Client: The target is a winged helix-turn-helix transcriptional regulator from Spartinivicinus: MHKEDLGMSLVQFAALLTIAREEGQGITEVKDRLGLPKATGTRTITALTERAGPGKEGYGLVDVRFDPMDARRKGLYLNEAGKEFVAKYVNMI

The starting antibody Fv, numbered sequentially along each chain, is: VH: QVQLQQSGPELVKPGVSVKISCKASGYTFTSNYIYWVKQRPGQGLEWIGWIYPKDGITKYNEKFKGKATLTADTSSSTASMQLSSLTSEDSAVYFCARDRGLSLAYWGQGTSVTVSS VL: DIVLTQSPASLAVSLGQRATISCRASESLTSDLFSDLNWYQQKPGQPPKLLIYRASNLESGIPARFSGSGSRTDFTLTINPVEADDVATYYCQQSVSEVITFGSGTKLEIK

Computed backbone of the complex, before any changes:
């Protein structure tokens, strides 16, 4: 899939798939698995949520939630739109 | 559209239990948390706890442990809260709400519980 | 528990003017990713309605005259211009801690 066809960068898509493979990961875990610097990792993950920043829309595919097993922690999860999006591309593989 | 429809008002005597229901529609019930919030007359909002219907896992405000019990029935898309050993301090409106991320974007209409002798 | 102190407890504002509501947290609400401080409007007999999430993001369907700002411990809800429909109580709420807390509320009236 060509990056421009999705409107999503390759690193954003890689982050999305990383979250999809193991939901509940923290921001630091996803950032580290992708080998991203802290600021780039934060920006990449934020863009997958509803807002990429104040007044900037994100892709709306990922939510941050309390970890159900340990509510002191927060994790990254696909929302319904994210699950549909990933399922579409998994079927293309 | 997401809707949370709560059960009707309850007028009960001290010492009994009551169960408030919150029927969800317009989304996948197991994909989001259901939060419960208490509001006494003329007062602010107090978080009771949440439930993750996918696994039935709950988190309670320590103040409400032993008072509130949260459950979810995925076959009927219904979250419920049981309040036990009711006293006048439990007289309030109780809301269920569905999260979106870490905010409460969708709310039930509220269920009034009045405890009187 | 994170205590959220709202001020003022009530205010009266003329139609067309600016209303400013403050929420101060007992500890920083800013993390590496977000400031998880939300604002709600509540009218009598109704549930709360989400206005602002993550300190500054306007909820869909909420008029642009509502805005949020702030970071760390100091947050502000601004209504400009104030309209008659804005008569309500406003609450801040944090989801930074596992123990969710709300502010004590600010009642807005038209003078």
């Amino acid at each position: 899939m060509h990056k421009e066809d999705l409107g999503m960068s390759l690193v954003q898509f890689a982050a999305l798939l990383t979250i999809a493979r193991e939901e509940g990961q923290g921001i630091t875990e996803v950032k580290d698995r992708l080998g991203l610097p802290k600021a780039t990792g934060t920006r990449t993950i934020t863009a997958l949520t509803e807002r990429a920043g104040p007044g900037k829309e994100g892709y709306g595919l990922v939510d941050v939630r309390f970890d159900p097993m340990d509510a002191r922690r927060k994790g990254l999860y696909l929302n319904e739109a994210g699950k549909e999006f990933v399922a579409k591309y998994v079927n293309m593989i | 559209q997401v809707q949370l429809q709560q059960s009707g008002p309850e007028l009960v005597k001290p010492g009994v239990s009551v169960k408030i229901s919150c029927k969800a529609s317009g989304y996948t019930f197991t994909s989001n948390y259901i939060y419960w919030v208490k509001q006494r007359p003329g007062q602010g909002l107090e978080w009771i706890g949440w439930i993750y219907p996918k696994d039935g896992i709950t988190k309670y405000n320590e103040k409400f442990k032993g008072k509130a019990t949260l459950t979810a029935d995925t076959s009927s898309s219904t979250a419920s809260m049981q309040l036990s050993s009711l006293t006048s301090e439990d007289s309030a409106v109780y809301f269920c709400a569905r999260d979106r991320g870490l905010s409460l974007a969708y709310w039930g209409q509220g269920t009034s519980v009045t405890v009187s002798s | 528990d994170i205590v959220l102190t709202q001020s003022p407890a009530s205010l009266a504002v003329s139609l067309g003017q600016r209303a400013t509501i403050s929420c101060r947290a007992s500890e920083s609400l800013t993390s590496d990713l977000f400031s998880d401080l939300n604002w709600y409007q509540q009218k009598p007999g109704q549930p709360p309605k989400l206005l602002i999430y993550r300190a500054s993001n306007l909820e869909s369907g909420i008029p642009a005259r509502f805005s949020g700002s702030g970071s760390r411990t100091d947050f502000t809800l601004t209504i400009n211009p104030v309209e008659a429909d804005d008569v309500a109580t406003y609450y801040c709420q944090q989801s930074v801690s596992e123990v969710i807390t709300f502010g004590s509320g600010t009642k807005l009236e038209i003078k």

Consultant: All structures and binding effects here are model predictions, not experimental findings.

Client: Is the first round, VH Ser31 to Asp with VH Ile57 to Thr, favourable for binding?

Consultant: Unfavourable, by prediction. VH Asp31 adds a salt bridge to target Lys83, and VH Thr57 still touches target Pro68. VL Arg54 loses a hydrogen bond to target Arg51, but the cause is unclear.

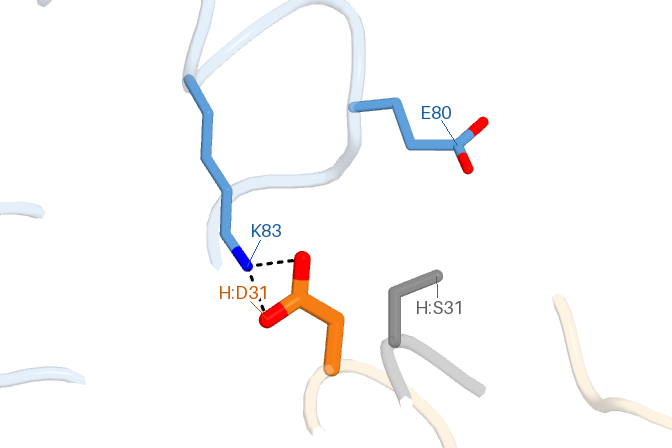
VH Ser31 to Asp near target Glu80 and Lys83, with the old side chain gray, the new orange and target residues blue. Dashes in these pictures mark polar contacts in a single prediction; a bond that most other predictions lack is treated as absent in the text.

Client: Would VH Tyr33 to Asp with VL Glu98 to Tyr compromise the hold?

Consultant: Unlikely; the predicted hold tightens, and this becomes the parent sequence. VH Asp33 trades contact with target Phe66 for a salt bridge to Arg65. VL Tyr98 removes a negative charge beside target Asp70 and lies along the Phe66 to Ala71 stretch. Either could help, and the pose also shifts.

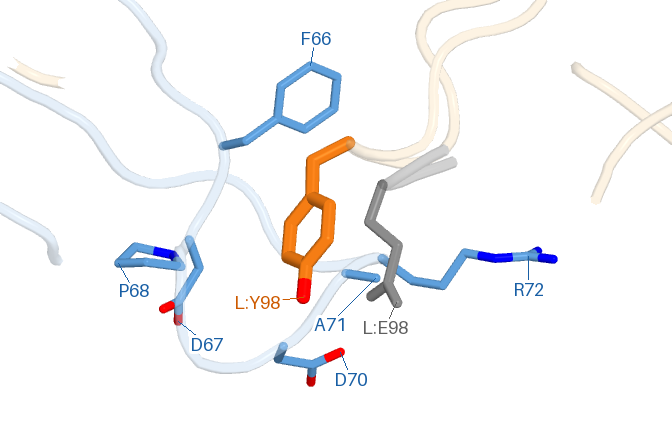
VL Glu98 to Tyr near target Phe66, Pro68 and Asp70.

Client: Does VL Ser95 to Ala with VL Tyr98 to Ile enhance affinity over the parent sequence?

Consultant: No, predicted affinity is diminished. VL Ala95 keeps its backbone bond to target Lys74, but VL Ile98 misses target Asp67, Pro68 and Asp70, suggesting that the ring's reach matters.

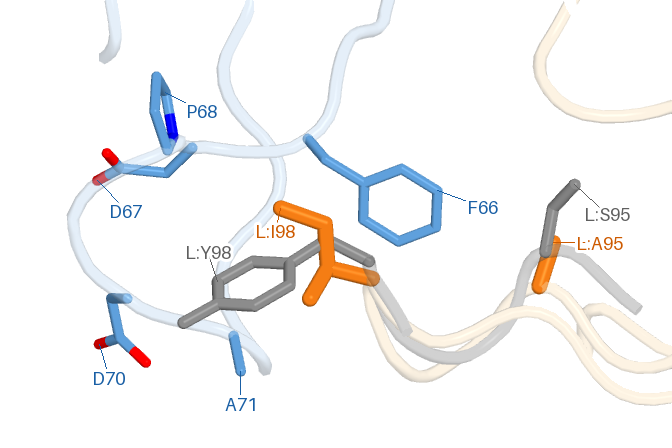
VL Tyr98 to Ile and Ser95 to Ala near target Phe66 and Pro68.

Client: Is VH Tyr35 to Arg with VL Glu27 to Gln favourable or unfavourable?

Consultant: Strongly unfavourable, as modelled. VH Arg35 reaches target Phe66, but salt bridges vanish between VL position 27 and target Arg72, and between VH Asp33 and target Arg65. A more positive binder probably suits these arginines poorly.

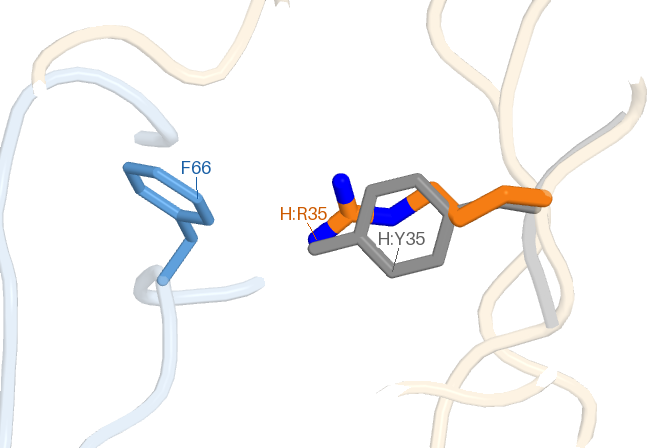
VH Tyr35 to Arg near target Phe66.

Client: Would VH Ile57 to Tyr with VL Ser97 to Tyr loosen the hold?

Consultant: Yes, severely, in the prediction. VH Tyr57 adds a hydrogen bond to target Pro68, and VL Tyr97 meets target Ala71 and Arg72. Packing against target Glu80 and Asp70 is lost elsewhere, which hardly explains so large a drop.

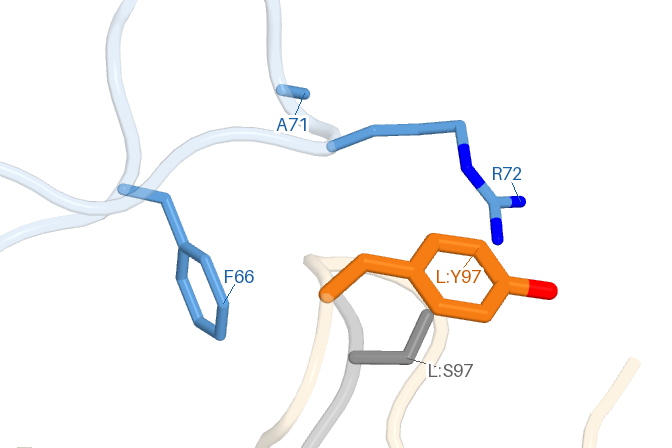
VL Ser97 to Tyr near target Ala71 and Arg72.

Client: Does VH Asn32 to His with VL Ser95 to Asp enhance affinity?

Consultant: No, computed affinity falls sharply. VH Asn32 only grazes target Asp63, while the VL Ser95 backbone bonds to target Lys74. The variant cannot be placed reliably, so its contacts offer no explanation.

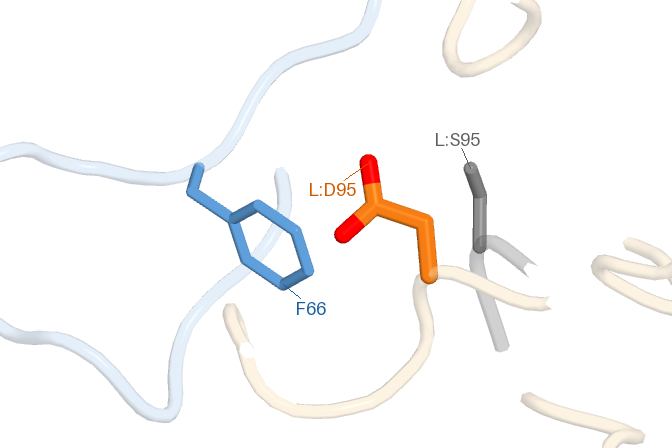
VL Ser95 to Asp near target Phe66.

Client: Is VH Ile57 to Val with VL Ser97 to Pro favourable?

Consultant: Very unfavourable, by prediction. VH Ile57 rests on target Pro68 and VL Ser97 skims target Ala71, but the variant's binding geometry is uncertain. Proline might distort CDR-L3, though this round cannot separate the substitutions.

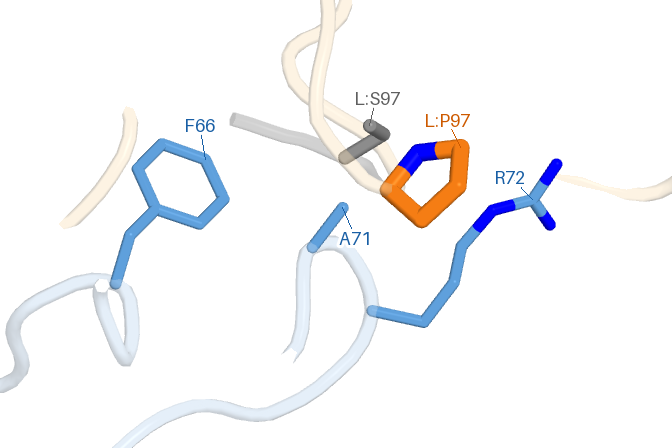
VL Ser97 to Pro, overlaid on the parent sequence's pose, near target Ala71 and Arg72.

Client: Would VH Asp33 to Ser with VH Leu102 to Ile compromise the hold?

Consultant: Yes, a weaker hold is expected. VH Ser33 forfeits the salt bridge to target Arg65. VH Ile102 gains a backbone bond to target Val64 but stops packing against it and Lys74, so charge and shape may both contribute.

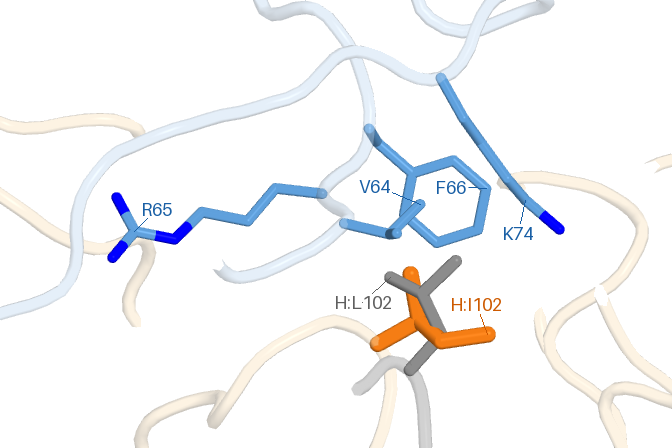
VH Leu102 to Ile near target Val64, Phe66 and Lys74.

Client: Does VH Arg100 to Ile with VL Asn57 to Asp enhance affinity?

Consultant: Yes, predicted affinity is enhanced, and both join the parent sequence. VH Ile100 gives up a salt bridge to target Glu50 but still touches it, adding packing and a backbone hydrogen bond to target Arg51. VL Asp57 settles against target Pro54. Less positive charge near that arginine may help.

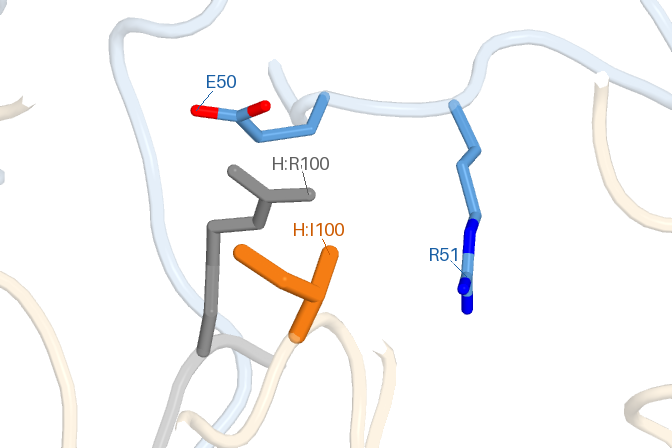
VH Arg100 to Ile near target Glu50 and Arg51.

Client: Is VL Phe34 to Leu with VL Tyr98 to Leu favourable?

Consultant: Unfavourable, as computed. VL Leu34 keeps target Ile27 but loses Thr42, and VL Leu98 loses both packing and a hydrogen bond at target Pro68. Leucine seems too short to replace these rings.

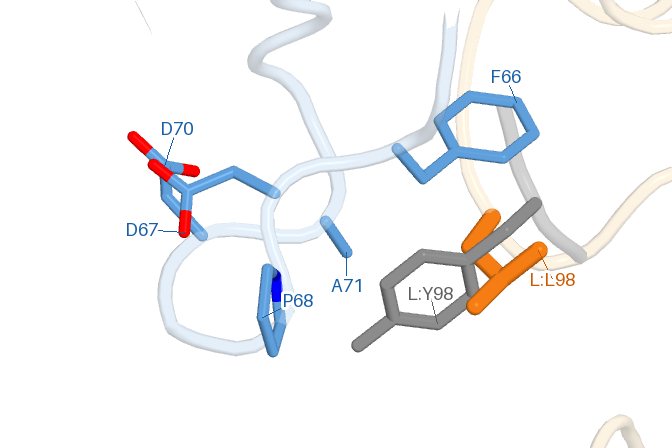
VL Tyr98 to Leu near target Phe66, Pro68 and Ala71.

Client: Would VH Tyr35 to Trp with VL Glu59 to Phe weaken the hold?

Consultant: Yes, the modelled hold weakens. VH Trp35 gains contact with target Phe66, while VL Phe59 replaces a salt bridge to target Arg51 with packing. That lost charge pair may outweigh the new contacts.

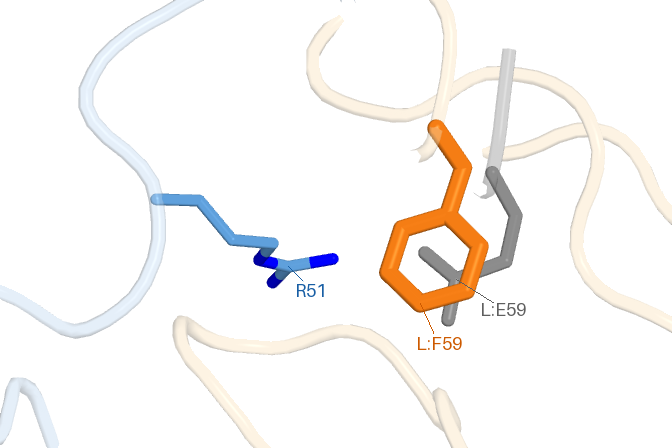
VL Glu59 to Phe near target Arg51.

Client: Does VH Ser31 to Asp with VH Gly101 to Ser enhance affinity?

Consultant: Yes, computed affinity rises, and both are carried forward. Neither old residue makes much contact. VH Ser101 now meets target Val64, and VH Asp31 touches target Asn79 and bonds to the Glu80 backbone, despite nearby negative charges. VH Asp31 also features in the unfavourable first round, so its own contribution is uncertain.

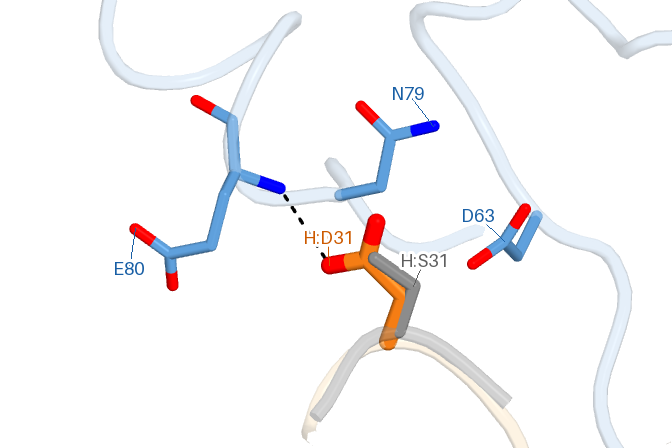
VH Ser31 to Asp near target Asp63, Asn79 and Glu80.

Client: Is VH Ile100 to Leu with VH Ser101 to Leu favourable or unfavourable?

Consultant: Neither; the prediction looks neutral, so the parent sequence stays. VH Leu100 preserves its contacts, and VH Leu101 adds target Thr49, Arg51 and Asp63. Lost hydrogen bonds to target Gly53 and Lys74 may offset that.

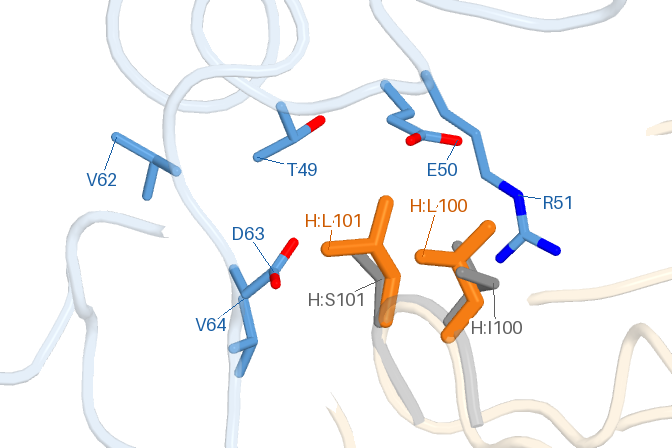
VH Ile100 to Leu and Ser101 to Leu near target Glu50, Arg51 and Val64.

Client: Would VL Phe34 to His with VL Ser97 to Asp compromise the hold?

Consultant: Yes, that is the prediction. VL Asp97 gains a salt bridge to target Arg72, but VL His34 lets go of target Ile27 and Thr42, a patch that apparently prefers a large nonpolar ring.

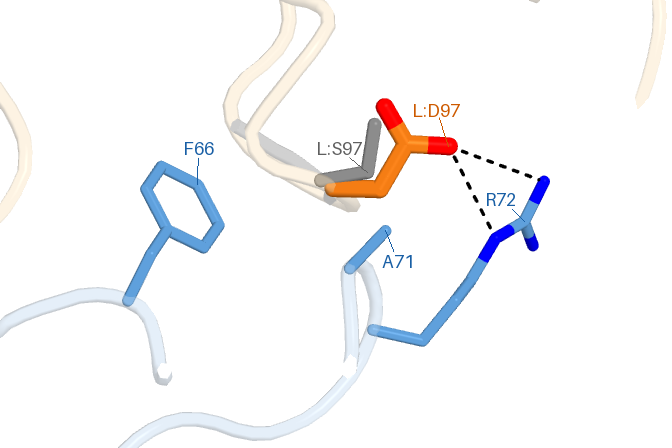
VL Ser97 to Asp near target Ala71 and Arg72.

Client: Does VH Tyr52 to Asp with VH Ile100 to Glu enhance affinity?

Consultant: No, predicted affinity is greatly diminished. VH Asp52 swaps packing against target Arg65 for a salt bridge. VH Glu100 loses the bond to target Arg51 and sits beside target Glu50, where repulsion is plausible.

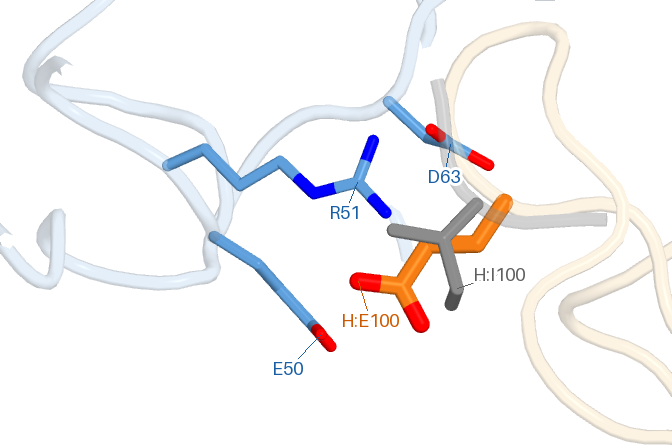
VH Ile100 to Glu near target Glu50, Arg51 and Asp63.

Client: Is VH Ala105 to Val with VL Leu33 to Glu favourable or unfavourable?

Consultant: Neither; it is modelled as neutral and is not kept. VH position 105 stays peripheral. VL Glu33 retains target Ile27 and trades packing against Lys38 for a hydrogen bond to Thr28.

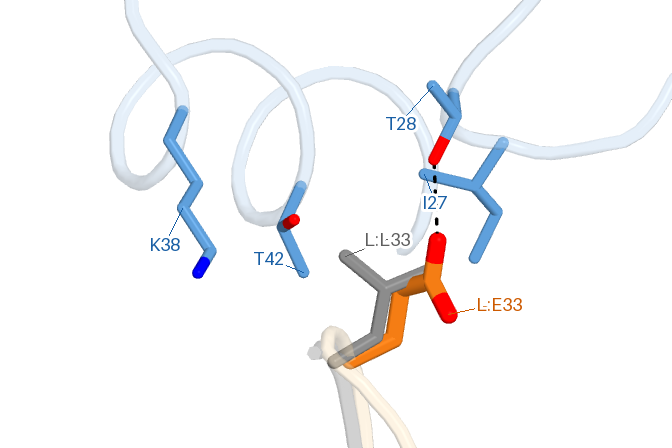
VL Leu33 to Glu near target Ile27, Thr28 and Lys38.

Client: Would VH Asp33 to Tyr with VH Ile100 to Gln loosen the hold?

Consultant: Yes, a looser hold is expected. VH Tyr33 regains target Phe66, and VH Gln100 adds a hydrogen bond to target Arg51. Losing the salt bridge to target Arg65 may cost more than these supply.

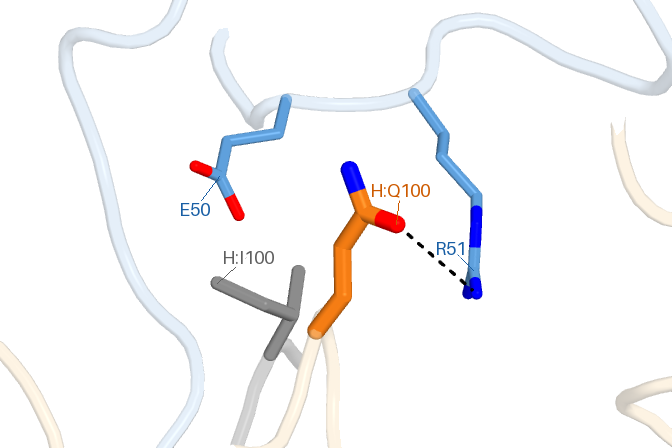
VH Ile100 to Gln near target Glu50 and Arg51.

Client: Does VH Ser103 to Thr with VL Tyr98 to Arg enhance affinity?

Consultant: No, computed affinity is diminished. VH Thr103 keeps the hydrogen bond to target Arg51 and adds packing. However, VL Arg98 loses target Pro68, and VH Asp33 loses its bridge to target Arg65; either could account for the decline.

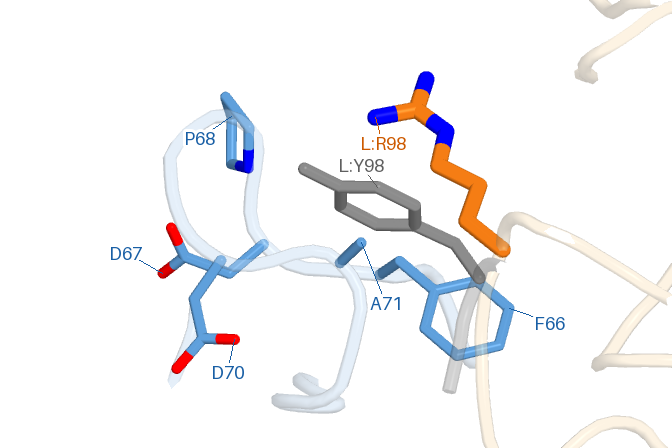
VL Tyr98 to Arg near target Phe66, Pro68 and Ala71.

Client: Which design is best overall?

Consultant: The one from round twelve, predicted to bind far better than the start. It carries VH Asp31, Asp33, Ile100 and Ser101, with VL Asp57 and Tyr98: VH: QVQLQQSGPELVKPGVSVKISCKASGYTFTDNDIYWVKQRPGQGLEWIGWIYPKDGITKYNEKFKGKATLTADTSSSTASMQLSSLTSEDSAVYFCARDISLSLAYWGQGTSVTVSS VL: DIVLTQSPASLAVSLGQRATISCRASESLTSDLFSDLNWYQQKPGQPPKLLIYRASDLESGIPARFSGSGSRTDFTLTINPVEADDVATYYCQQSVSYVITFGSGTKLEIK

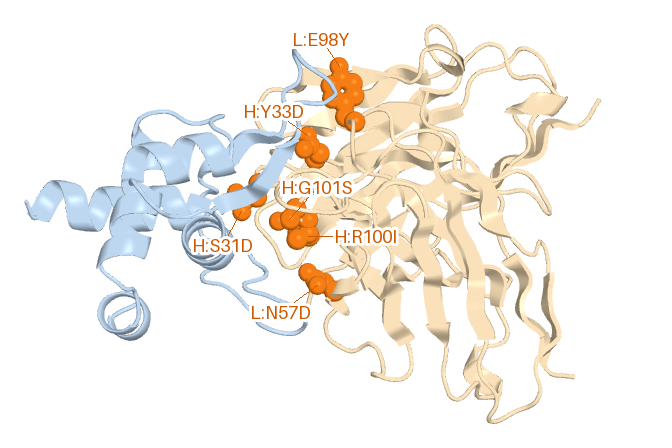
The final complex, with the target pale blue, the binder pale orange and substituted side chains as orange spheres.

Client: What does this target want from a binder?

Consultant: The predictions favour acidic partners for its basic residues: VH Asp33 for target Arg65, and VL Glu27, Asp36 and Glu59 for target Arg72, Lys74 and Arg51, respectively. They also favour aromatic reach, with VL Tyr98 across target Phe66, Pro68 and Ala71, and VL Phe34 on target Ile27 and Thr42. In CDR-H3, they prefer Ile or Leu at VH position 100, beside target Glu50 and Arg51, and VH Leu102 against the target strand from Val64 to Phe66.

They disfavour charge at VH position 100 or VL position 98, smaller replacements for those two rings, Arg or Trp at VH position 35, and Tyr or Pro at VL position 97. An extra salt bridge does not guarantee a predicted gain. Because the substitutions come in pairs, each preference remains an inference.